A glycine lies near the middle of the binding site on the target, the flagellar protein FlaF from Roseospira. Having no side chain, it leaves a hollow on a helix otherwise lined with hydrophobic and charged residues. The binder is a nanobody of 125 residues.

Target sequence: MTPDDASRPTPPSTAEDDATALARVAVVLSSARESGDPVALDSALDLNLYLWVGIRTLVRRPDNALPPEVKDNLLHLSAYVARKCVHERATLDDADIGTLINANLQIAEGLLEGQLGAASAPV

Starting binder sequence: QVQLQESGGGTVQPGGSLKLSCSAAPEPDFEILFMGWFRQAPGQEREFVAGIIFEGDITYYADSVKGRFTISRDNAMNAVYLQMNSVKAEDTAVYYCAALSLGGSGSLASLSLYWGQGTQVTVSS

The predicted pose of the binder on its target:
């Protein structure tokens, strides 16, 4: 066994970066909702739309390793986000905003648990 | 980085038509995911006008322009067009092109929104 097998550093995970981006926008949405400031909410909804456009693009790349059922769920969620953040923005209620926040947090949690589960089988 | 170049602004009579263009020149590792148009009248906040998600060519319009404006793109190019028909005085504004891009890392943390310099549209009554 050669020495270089044991010492090579592991690169940072994109799952952690993606989970952080999701959690950050969930916090921005939550803060905007609590403030009651319509300008802050418009900005937060824009950020969330951009985030989910990014998710849709990454999920559809041929080299994306997520299971097919997870990809399908993410694509359906991205369509929901686009519908709420663009087409129905003027009629959003508090429950809709809560659903957007929870979707981001649940996906962020799933990314971290999958990464931590796979990576933490450490030895 | 993404560089944007707008053109087509000018003066138009109410009820008339005008076509805006925007081309994007992304640096090599950058992928454009969305392009759109925003506008800002003096003393007003910037507002979304129309946008297109490149994957699937999915278009969106603000209610104030729906049925009057059409966004399109050239599939061979990173360019979008805004056809403005039946223009009204309230359409007078500086129109900004915007592009959403993934950066070289390919992670969601690299998403950035880039803006053009703006082009003036004036609807003279």
């Amino acid at each position: 066994m050669t020495p270089d097998d044991a010492s090579r550093p592991t690169p940072p995970s994109t799952a952690e970066d993606d989970a952080t981006a999701l959690a950050r926008v969930a916090v921005v949405l939550s803060s905007a909702r609590e403030s009651g400031d319509p300008v802050a909410l418009d900005s937060a909804l824009d950020l969330n739309l951009y985030l989910w456009v990014g998710i849709r693009t990454l999920v559809r790349r041929p080299d994306n390793a997520l299971p097919p059922e997870v990809k399908d769920n993410l694509l359906h969620l991205s369509a929901y986000v686009a519908r709420k953040c663009v087409h129905e923005r003027a009629t959003l209620d508090d429950a809709d905003i809560g659903t957007l926040i929870n979707a981001n947090l649940q996906i962020a949690e799933g990314l971290l648990e999958g990464q931590l589960g796979a990576a933490s089988a450490p030895v | 980085q993404v560089q944007l170049q707008e053109s087509g602004g000018g003066t138009v009579q109410p009820g008339g038509s005008l076509k805006l263009s925007c081309s994007a020149a992304p640096e090599p590792d950058f992928e454009i995911l969305f392009m759109g148009w925003f506008r800002q009248a003096p003393g007003q906040e910037r507002e979304f006008v129309a946008g297109i998600i490149f994957e699937g060519d999915i278009t969106y319009y603000a209610d104030s322009v729906k049925g009057r404006f059409t966004i399109s793109r050239d599939n061979a190019m990173n360019a979008v067009y805004l056809q403005m028909n039946s223009v009204k005085a309230e359409d007078t504004a500086v129109y900004y092109c915007a592009a959403l891009s993934l950066g070289g890392s390919g992670s969601l943390a690299s998403l950035s929104l880039y803006w053009g310099q703006g082009t003036q549209v004036t609807v003279s009554s």

Every structure and binding effect described here is computed, and none has been measured. Residues are numbered sequentially along each chain, not by an antibody scheme, which makes the target's glycine G54. All replacements are in the binder. Each design is built from and compared with the reference, meaning the best design so far.

## Design 1: Positions 33, 60, 100 and 107

In which direction do L33→Q, Y60→R, L100→A and S107→K together push predicted binding?

Prediction: Downward.

In the starting binder, L33 rests on target V53 and T57, Y60 on target A82, V86 and H87, and L100 on target Y50 and V53. Binder S107 only grazes target T14, D17 and D18. The variant has no reliable modelled position on the target. Removing so much hydrophobic surface may be the cause, but no single replacement can be blamed.

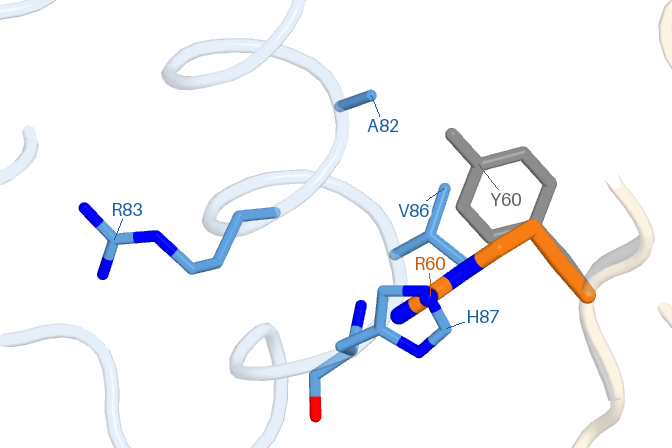
Y60→R overlaid on the earlier design's pose near target A82, R83, V86 and H87, with the old side chain gray, the new one orange and target residues blue. Throughout, dashed lines are the polar contacts of just the one model drawn; some don't hold up in repeat predictions, and the text doesn't count them.

## Design 2: Valine at 108

True or false: L108→V strengthens predicted binding to the target.

Prediction: True, binding improves.

Binder L108, in CDR3, lies against target D18, L51, G54, I55 and L58, and its backbone hydrogen-bonds to D18. Valine keeps all of this, while neighbouring binder S107 gains contact with target T14. The shorter hydrophobic side chain may let the loop sit more comfortably over the glycine. This design becomes the reference.

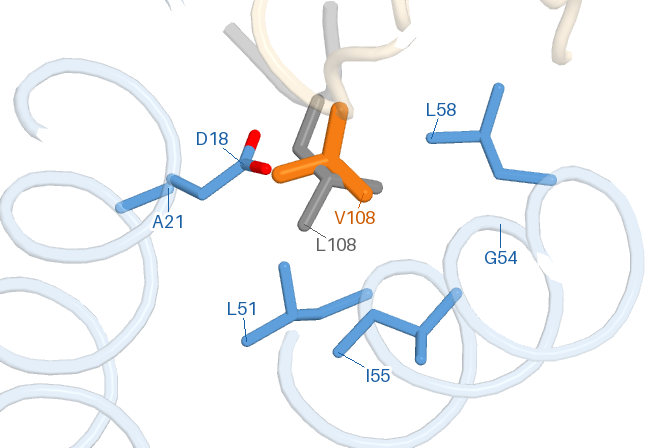
L108→V among target D18, A21, L51, G54, I55 and L58.

## Design 3: Positions 100, 106, 107 and 109

Say we engineer L100→Y, G106→A, S107→G and A109→W into the binder. Gain, loss, or no real change in predicted binding?

Prediction: A large loss.

In the reference, binder L100 contacts target Y50, and binder G106 brushes target T14, D18 and L58. Binder S107 touches target T14 and hydrogen-bonds to D18, while binder A109 rests on target D17. The variant cannot be placed with confidence. Glycine lacks serine's hydroxyl, and tryptophan may crowd a spot that suits alanine, though these effects are not separated.

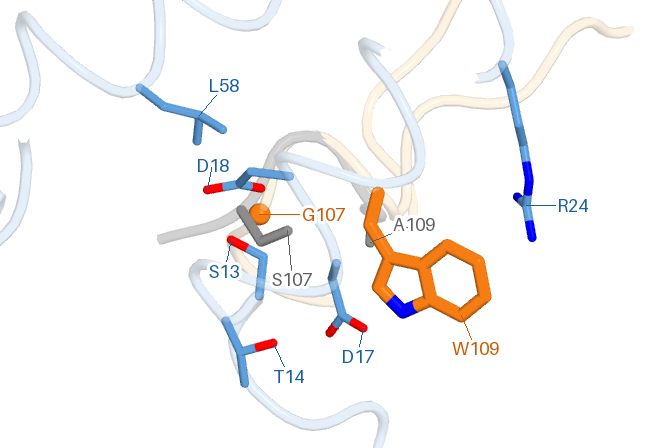
A109→W and S107→G near target T14, D17, D18 and R24.

## Design 4: Positions 55, 100, 103 and 107

Is it correct to say that the variant with E55→Q, L100→F, G103→A and S107→N outperforms the reference in predicted binding?

Prediction: Incorrect; it underperforms by a wide margin.

Binder E55 forms salt bridges with target R56 and R60, which neutral glutamine cannot do. The other replacements enlarge binder L100 against target Y50, G103 at its backbone hydrogen bond to target R61, and S107 beside target T14 and D18. No dependable arrangement emerges, and either lost charge or added bulk could be responsible.

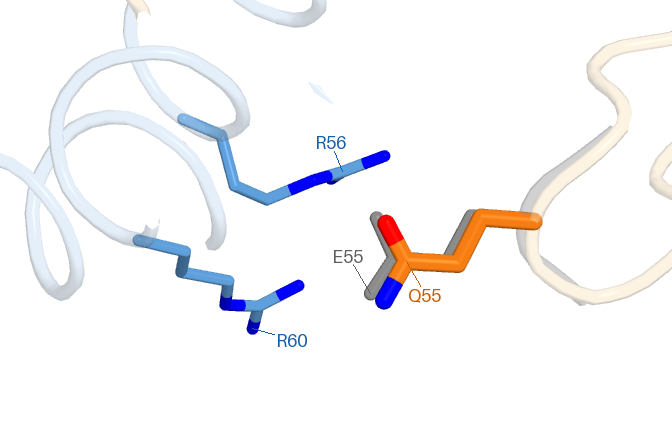
E55→Q overlaid on the earlier design's pose beside target R56 and R60.

## Design 5: Positions 100 and 108

What do L100→M and V108→H do to the predicted binding of the binder?

Prediction: They impair it severely.

Methionine replaces the binder leucine on target Y50, and histidine brings a polar ring to valine's place among target L51, G54, I55 and L58. How this variant meets the target is uncertain. Histidine seems a poor match for that hydrophobic hollow, but methionine may contribute too.

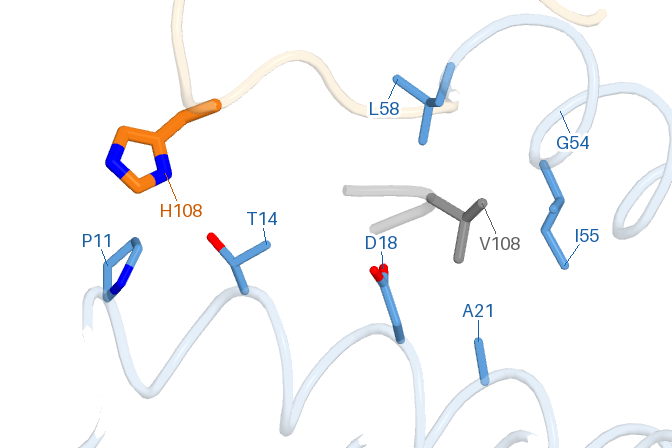
V108→H overlaid on the earlier design's pose near target D18, G54, I55 and L58.

## Design 6: Positions 29 and 108

Would the variant with D29→L and V108→N be a stronger or a weaker candidate for binding the target?

Prediction: Much weaker, it seems.

Binder D29 has no lasting contact with the target, whereas V108 occupies the hollow at target G54. No trustworthy complex is modelled for the variant. Asparagine is the likelier culprit, since burying an amide among hydrophobic side chains is costly, although an indirect effect from position 29 remains possible.

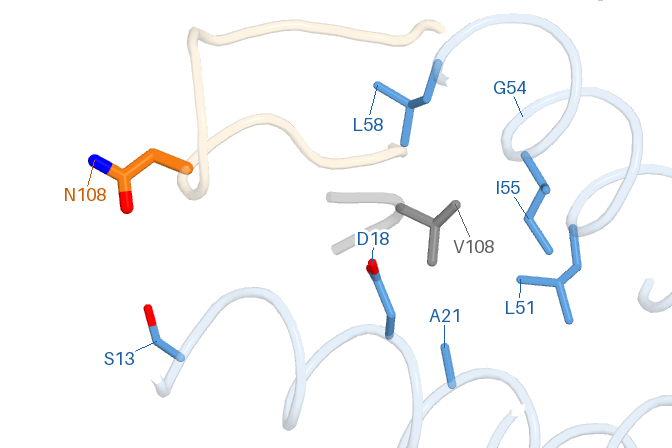
V108→N overlaid on the earlier design's pose near target D18, L51, G54, I55 and L58.

## Design 7: Arginine at 60

In which direction does Y60→R alone push predicted binding?

Prediction: Sharply downward.

In the current reference, binder Y60 in CDR2 lies against target D46 and L49. With arginine there, the binder has no well-defined placement. Arginine could in principle pair with D46, but it gives up the aromatic ring and brings positive charge toward an arginine-rich surface. In this background, that trade appears unfavorable.

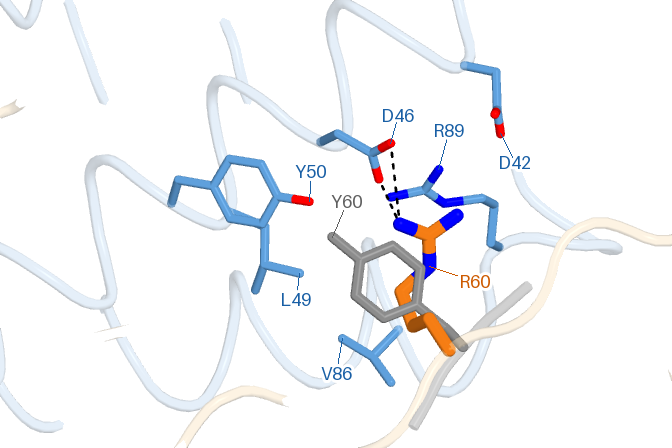
Y60→R near target D46, L49, V86 and R89.

## Design 8: Positions 31, 34, 55 and 108

True or false: E31→Y, F34→N, E55→W and V108→Q together strengthen predicted binding.

Prediction: False; binding gets far weaker.

Binder E31 pairs with target R61, and binder E55 with target R56 and R60. Binder F34 contacts target Y50, and V108 fills the hollow. The replacements remove both acids and make both hydrophobic residues polar, leaving no convincing modelled complex. Any of them could be responsible.

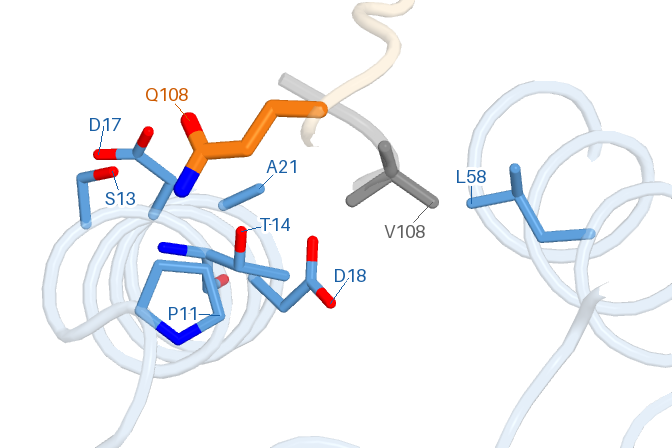
V108→Q overlaid on the earlier design's pose near target T14, D17, D18, A21 and L58.

## Design 9: Glutamate at 53

Say we engineer I53→E into the binder. Gain, loss, or no real change in predicted binding?

Prediction: No real change.

Binder I53 touches target L49 and V53. Glutamate keeps the V53 contact and forms a salt bridge with target R56, but binder E55 loses its own bridge to that arginine. Binder L100 gains target V53, while binder F34 and S107 lose their packing on target Y50 and T14, respectively. Gains and losses seem to cancel, and the reference stays.

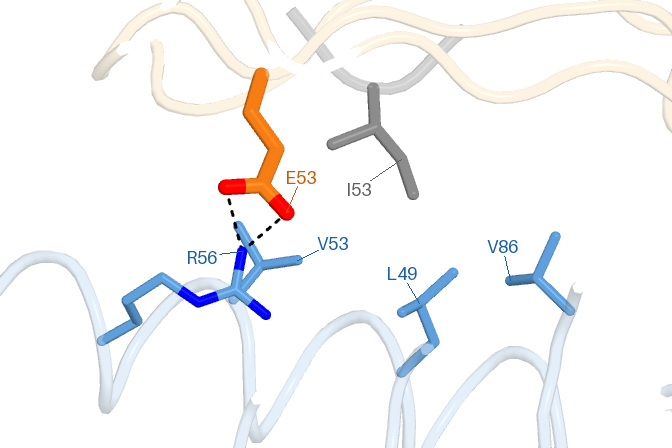
I53→E beside target L49, V53, R56 and V86.

## Design 10: Positions 53 and 60

Is it correct to say that the variant with both I53→E and Y60→R outperforms the reference in predicted binding?

Prediction: Correct; it outperforms the reference.

Binder E53 gives up isoleucine's packing and takes over the salt bridge to target R56 from binder E55. Binder R60 trades tyrosine's packing for a salt bridge with target D46, despite the like charge of nearby target R89. Binder F34 gains target V53 and binder I58 gains target L49 and V86, while binder L111 leaves target G54.

Alone, one replacement is neutral and the other very damaging, so the benefit belongs to the pair. Perhaps the glutamate offsets the added positive charge and lets CDR2 settle where arginine can reach D46. Both carry forward in the new reference.

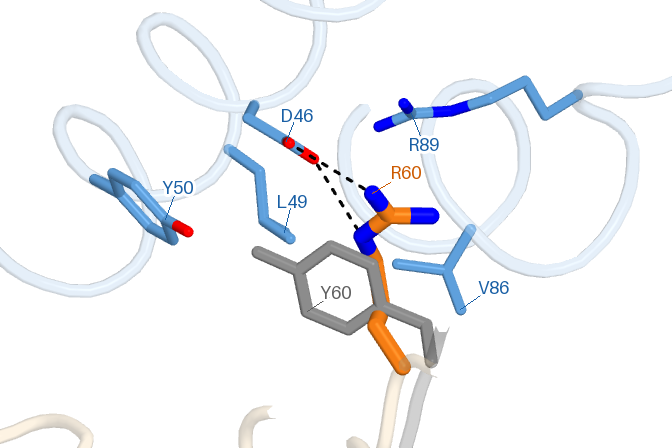
Y60→R near target D46, L49, Y50, V86 and R89.

## Design 11: Positions 33 and 104

What do L33→F and G104→P do to the predicted binding of the binder?

Prediction: They impair it.

Binder F33 keeps leucine's contacts with target V53 and T57 and extends to G54, which binder L102 now also reaches. Proline just grazes target R61, where glycine has no steady contact. However, binder F34 loses target V53, and binder I58 loses target L49 and V86. These losses may outweigh the gains, but neither replacement is tested alone.

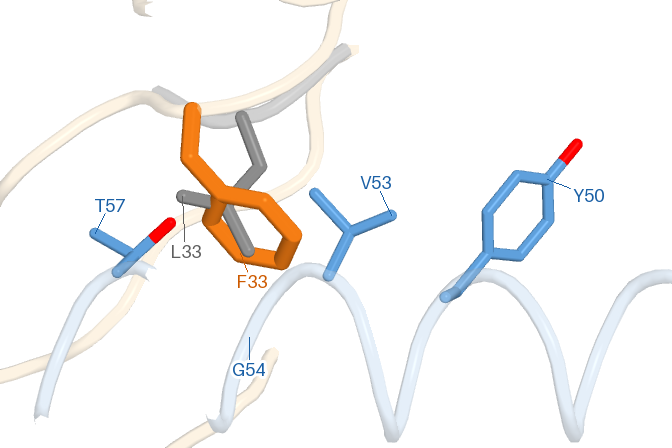
L33→F beside target Y50, V53, G54 and T57.

## Design 12: Leucine at 108

Would the V108→L variant be a stronger or a weaker candidate for binding the target?

Prediction: Weaker, it seems.

Leucine keeps valine's backbone hydrogen bond to target D18 and its contacts with D18, L51, G54 and I55, and it also reaches target A21 and L58. Touching more of the target is therefore no guarantee of a better fit. As in design 2, the predictions prefer valine, perhaps because leucine is a little large for the space.

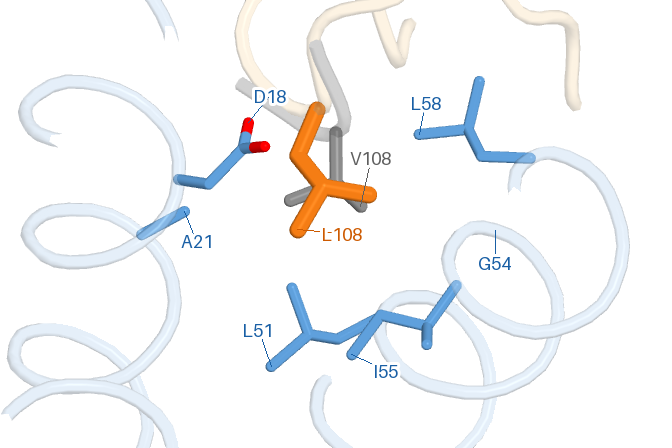
V108→L among target D18, A21, L51, G54, I55 and L58.

## Design 13: Positions 30, 33, 54 and 113

In which direction do F30→S, L33→F, F54→W and L113→A together push predicted binding?

Prediction: Upward.

Of these binder positions, only 33 steadily touches the target before or after, with phenylalanine again adding G54 to target V53 and T57. Binder R60 now packs against target D46, binder L102 reaches target G54, and the backbone of binder G103 hydrogen-bonds to target R61. Binder F34 loses target V53, and binder I58 loses target V86.

L33→F also appears in the weaker design 11, so it cannot simply take the credit. The other replacements may act by reshaping the loops. All four enter the new reference.

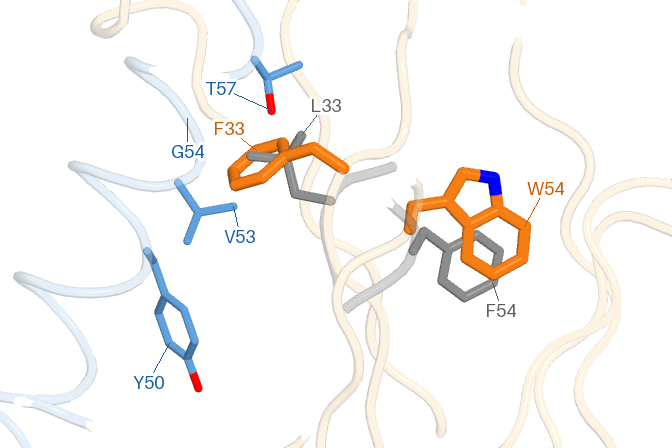
L33→F and F54→W, shown with target Y50, V53, G54 and T57.

## Design 14: Positions 58 and 102

True or false: I58→D and L102→R together strengthen predicted binding.

Prediction: False; binding gets much weaker.

Binder I58 lightly touches target L49, V53, R56, A82 and V86, and binder L102 lies on target G54, T57 and L58. With both positions charged, the binder has no credible placement. Their surroundings are largely nonpolar, and the new arginine might also be repelled by target R61. Which replacement matters more is unresolved.

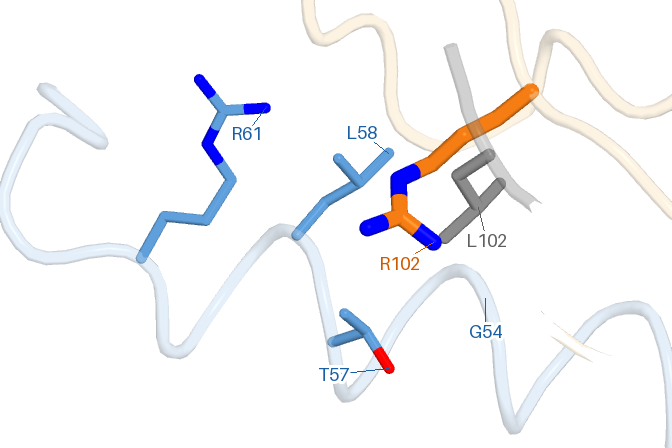
L102→R near target G54, T57, L58 and R61.

## Design 15: Methionine at 106

Say we engineer G106→M into the binder. Gain, loss, or no real change in predicted binding?

Prediction: No real change.

Binder G106 only skims target D18, L58 and R61, whereas methionine lies against target L58, R61, D63 and N64. Binder E53 gains a salt bridge with target R60 and binder S105 a backbone hydrogen bond to target R61, but binder V108 loses target L58. Contacts on this mostly polar rim may be worth little, and the replacement is not kept.

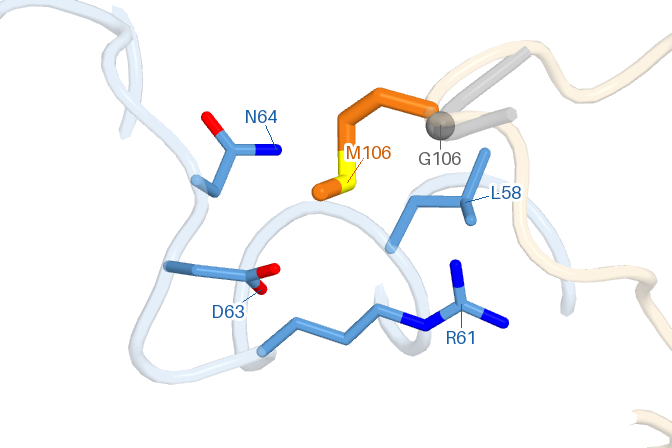
G106→M beside target L58, R61, D63 and N64.

## Design 16: Positions 104 and 111

Is it correct to say that the variant with G104→P and L111→S outperforms the reference in predicted binding?

Prediction: Correct; it does better.

Binder position 104 grazes target R61 both before and after, and serine gives up leucine's faint contact with target Y50 and L51. Elsewhere, binder F34 regains target V53, binder E53 pairs with target R60, and binder D57 pairs with target R56, while binder V108 loses target L58.

The local contacts do not explain the gain. Proline may stiffen CDR3 helpfully, but it also appears in the weaker design 11, so credit stays with the pair in this background. Both are kept.

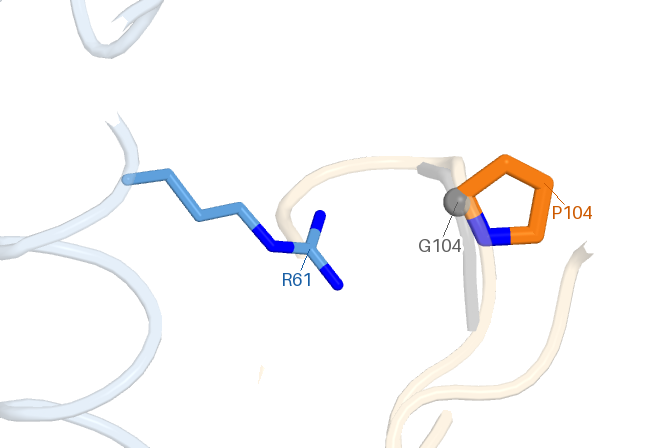
G104→P near target R61.

## What the target asks of a binder

Design 16 is the best overall, with a confidently modelled interface and far better predicted binding than the start. It carries F30→S, L33→F, I53→E, F54→W, Y60→R, G104→P, L108→V, L111→S and L113→A.

Final binder sequence: QVQLQESGGGTVQPGGSLKLSCSAAPEPDSEIFFMGWFRQAPGQEREFVAGIEWEGDITRYADSVKGRFTISRDNAMNAVYLQMNSVKAEDTAVYYCAALSLGPSGSVASSSAYWGQGTQVTVSS

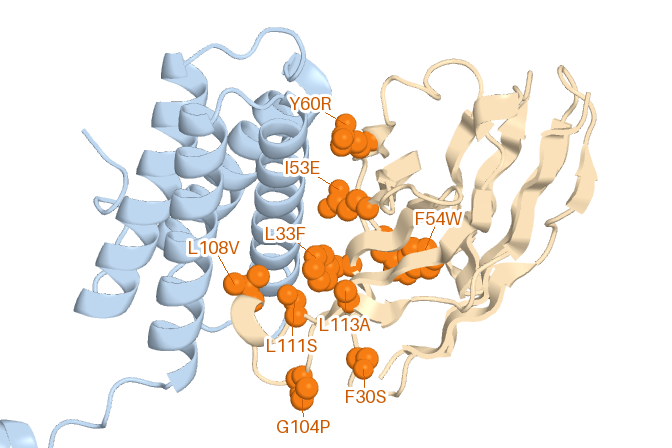
The whole final complex, with the target pale blue, the binder pale orange and side chains that differ from the start as orange spheres.

The predictions favor a hydrophobic centre. Binder position 108 wants a compact nonpolar side chain over target L51, G54 and I55, with valine preferred to leucine in both backgrounds tested. Binder F33, F34, L100 and L102 cover the neighbouring helix face, from target Y50 to L58. Small binder residues S107 and A109 sit against target T14 and D17, and join the backbone of V108 in hydrogen-bonding to target D18.

Around this centre, the predictions favor complementary charges. Binder E31 meets target R61, binder E53 meets target R56 and R60, and binder D57 also meets R56. Arginine at binder position 60 pairs with target D46, but helps only when accompanied by glutamate at 53.

The predictions discourage that arginine on its own and offer no reward for methionine at binder position 106. They also caution against polar residues at 108, charges at 58 and 102, replacing L100 or S107, and removing the acids that face the target's arginines, although those changes are only ever tested in combinations.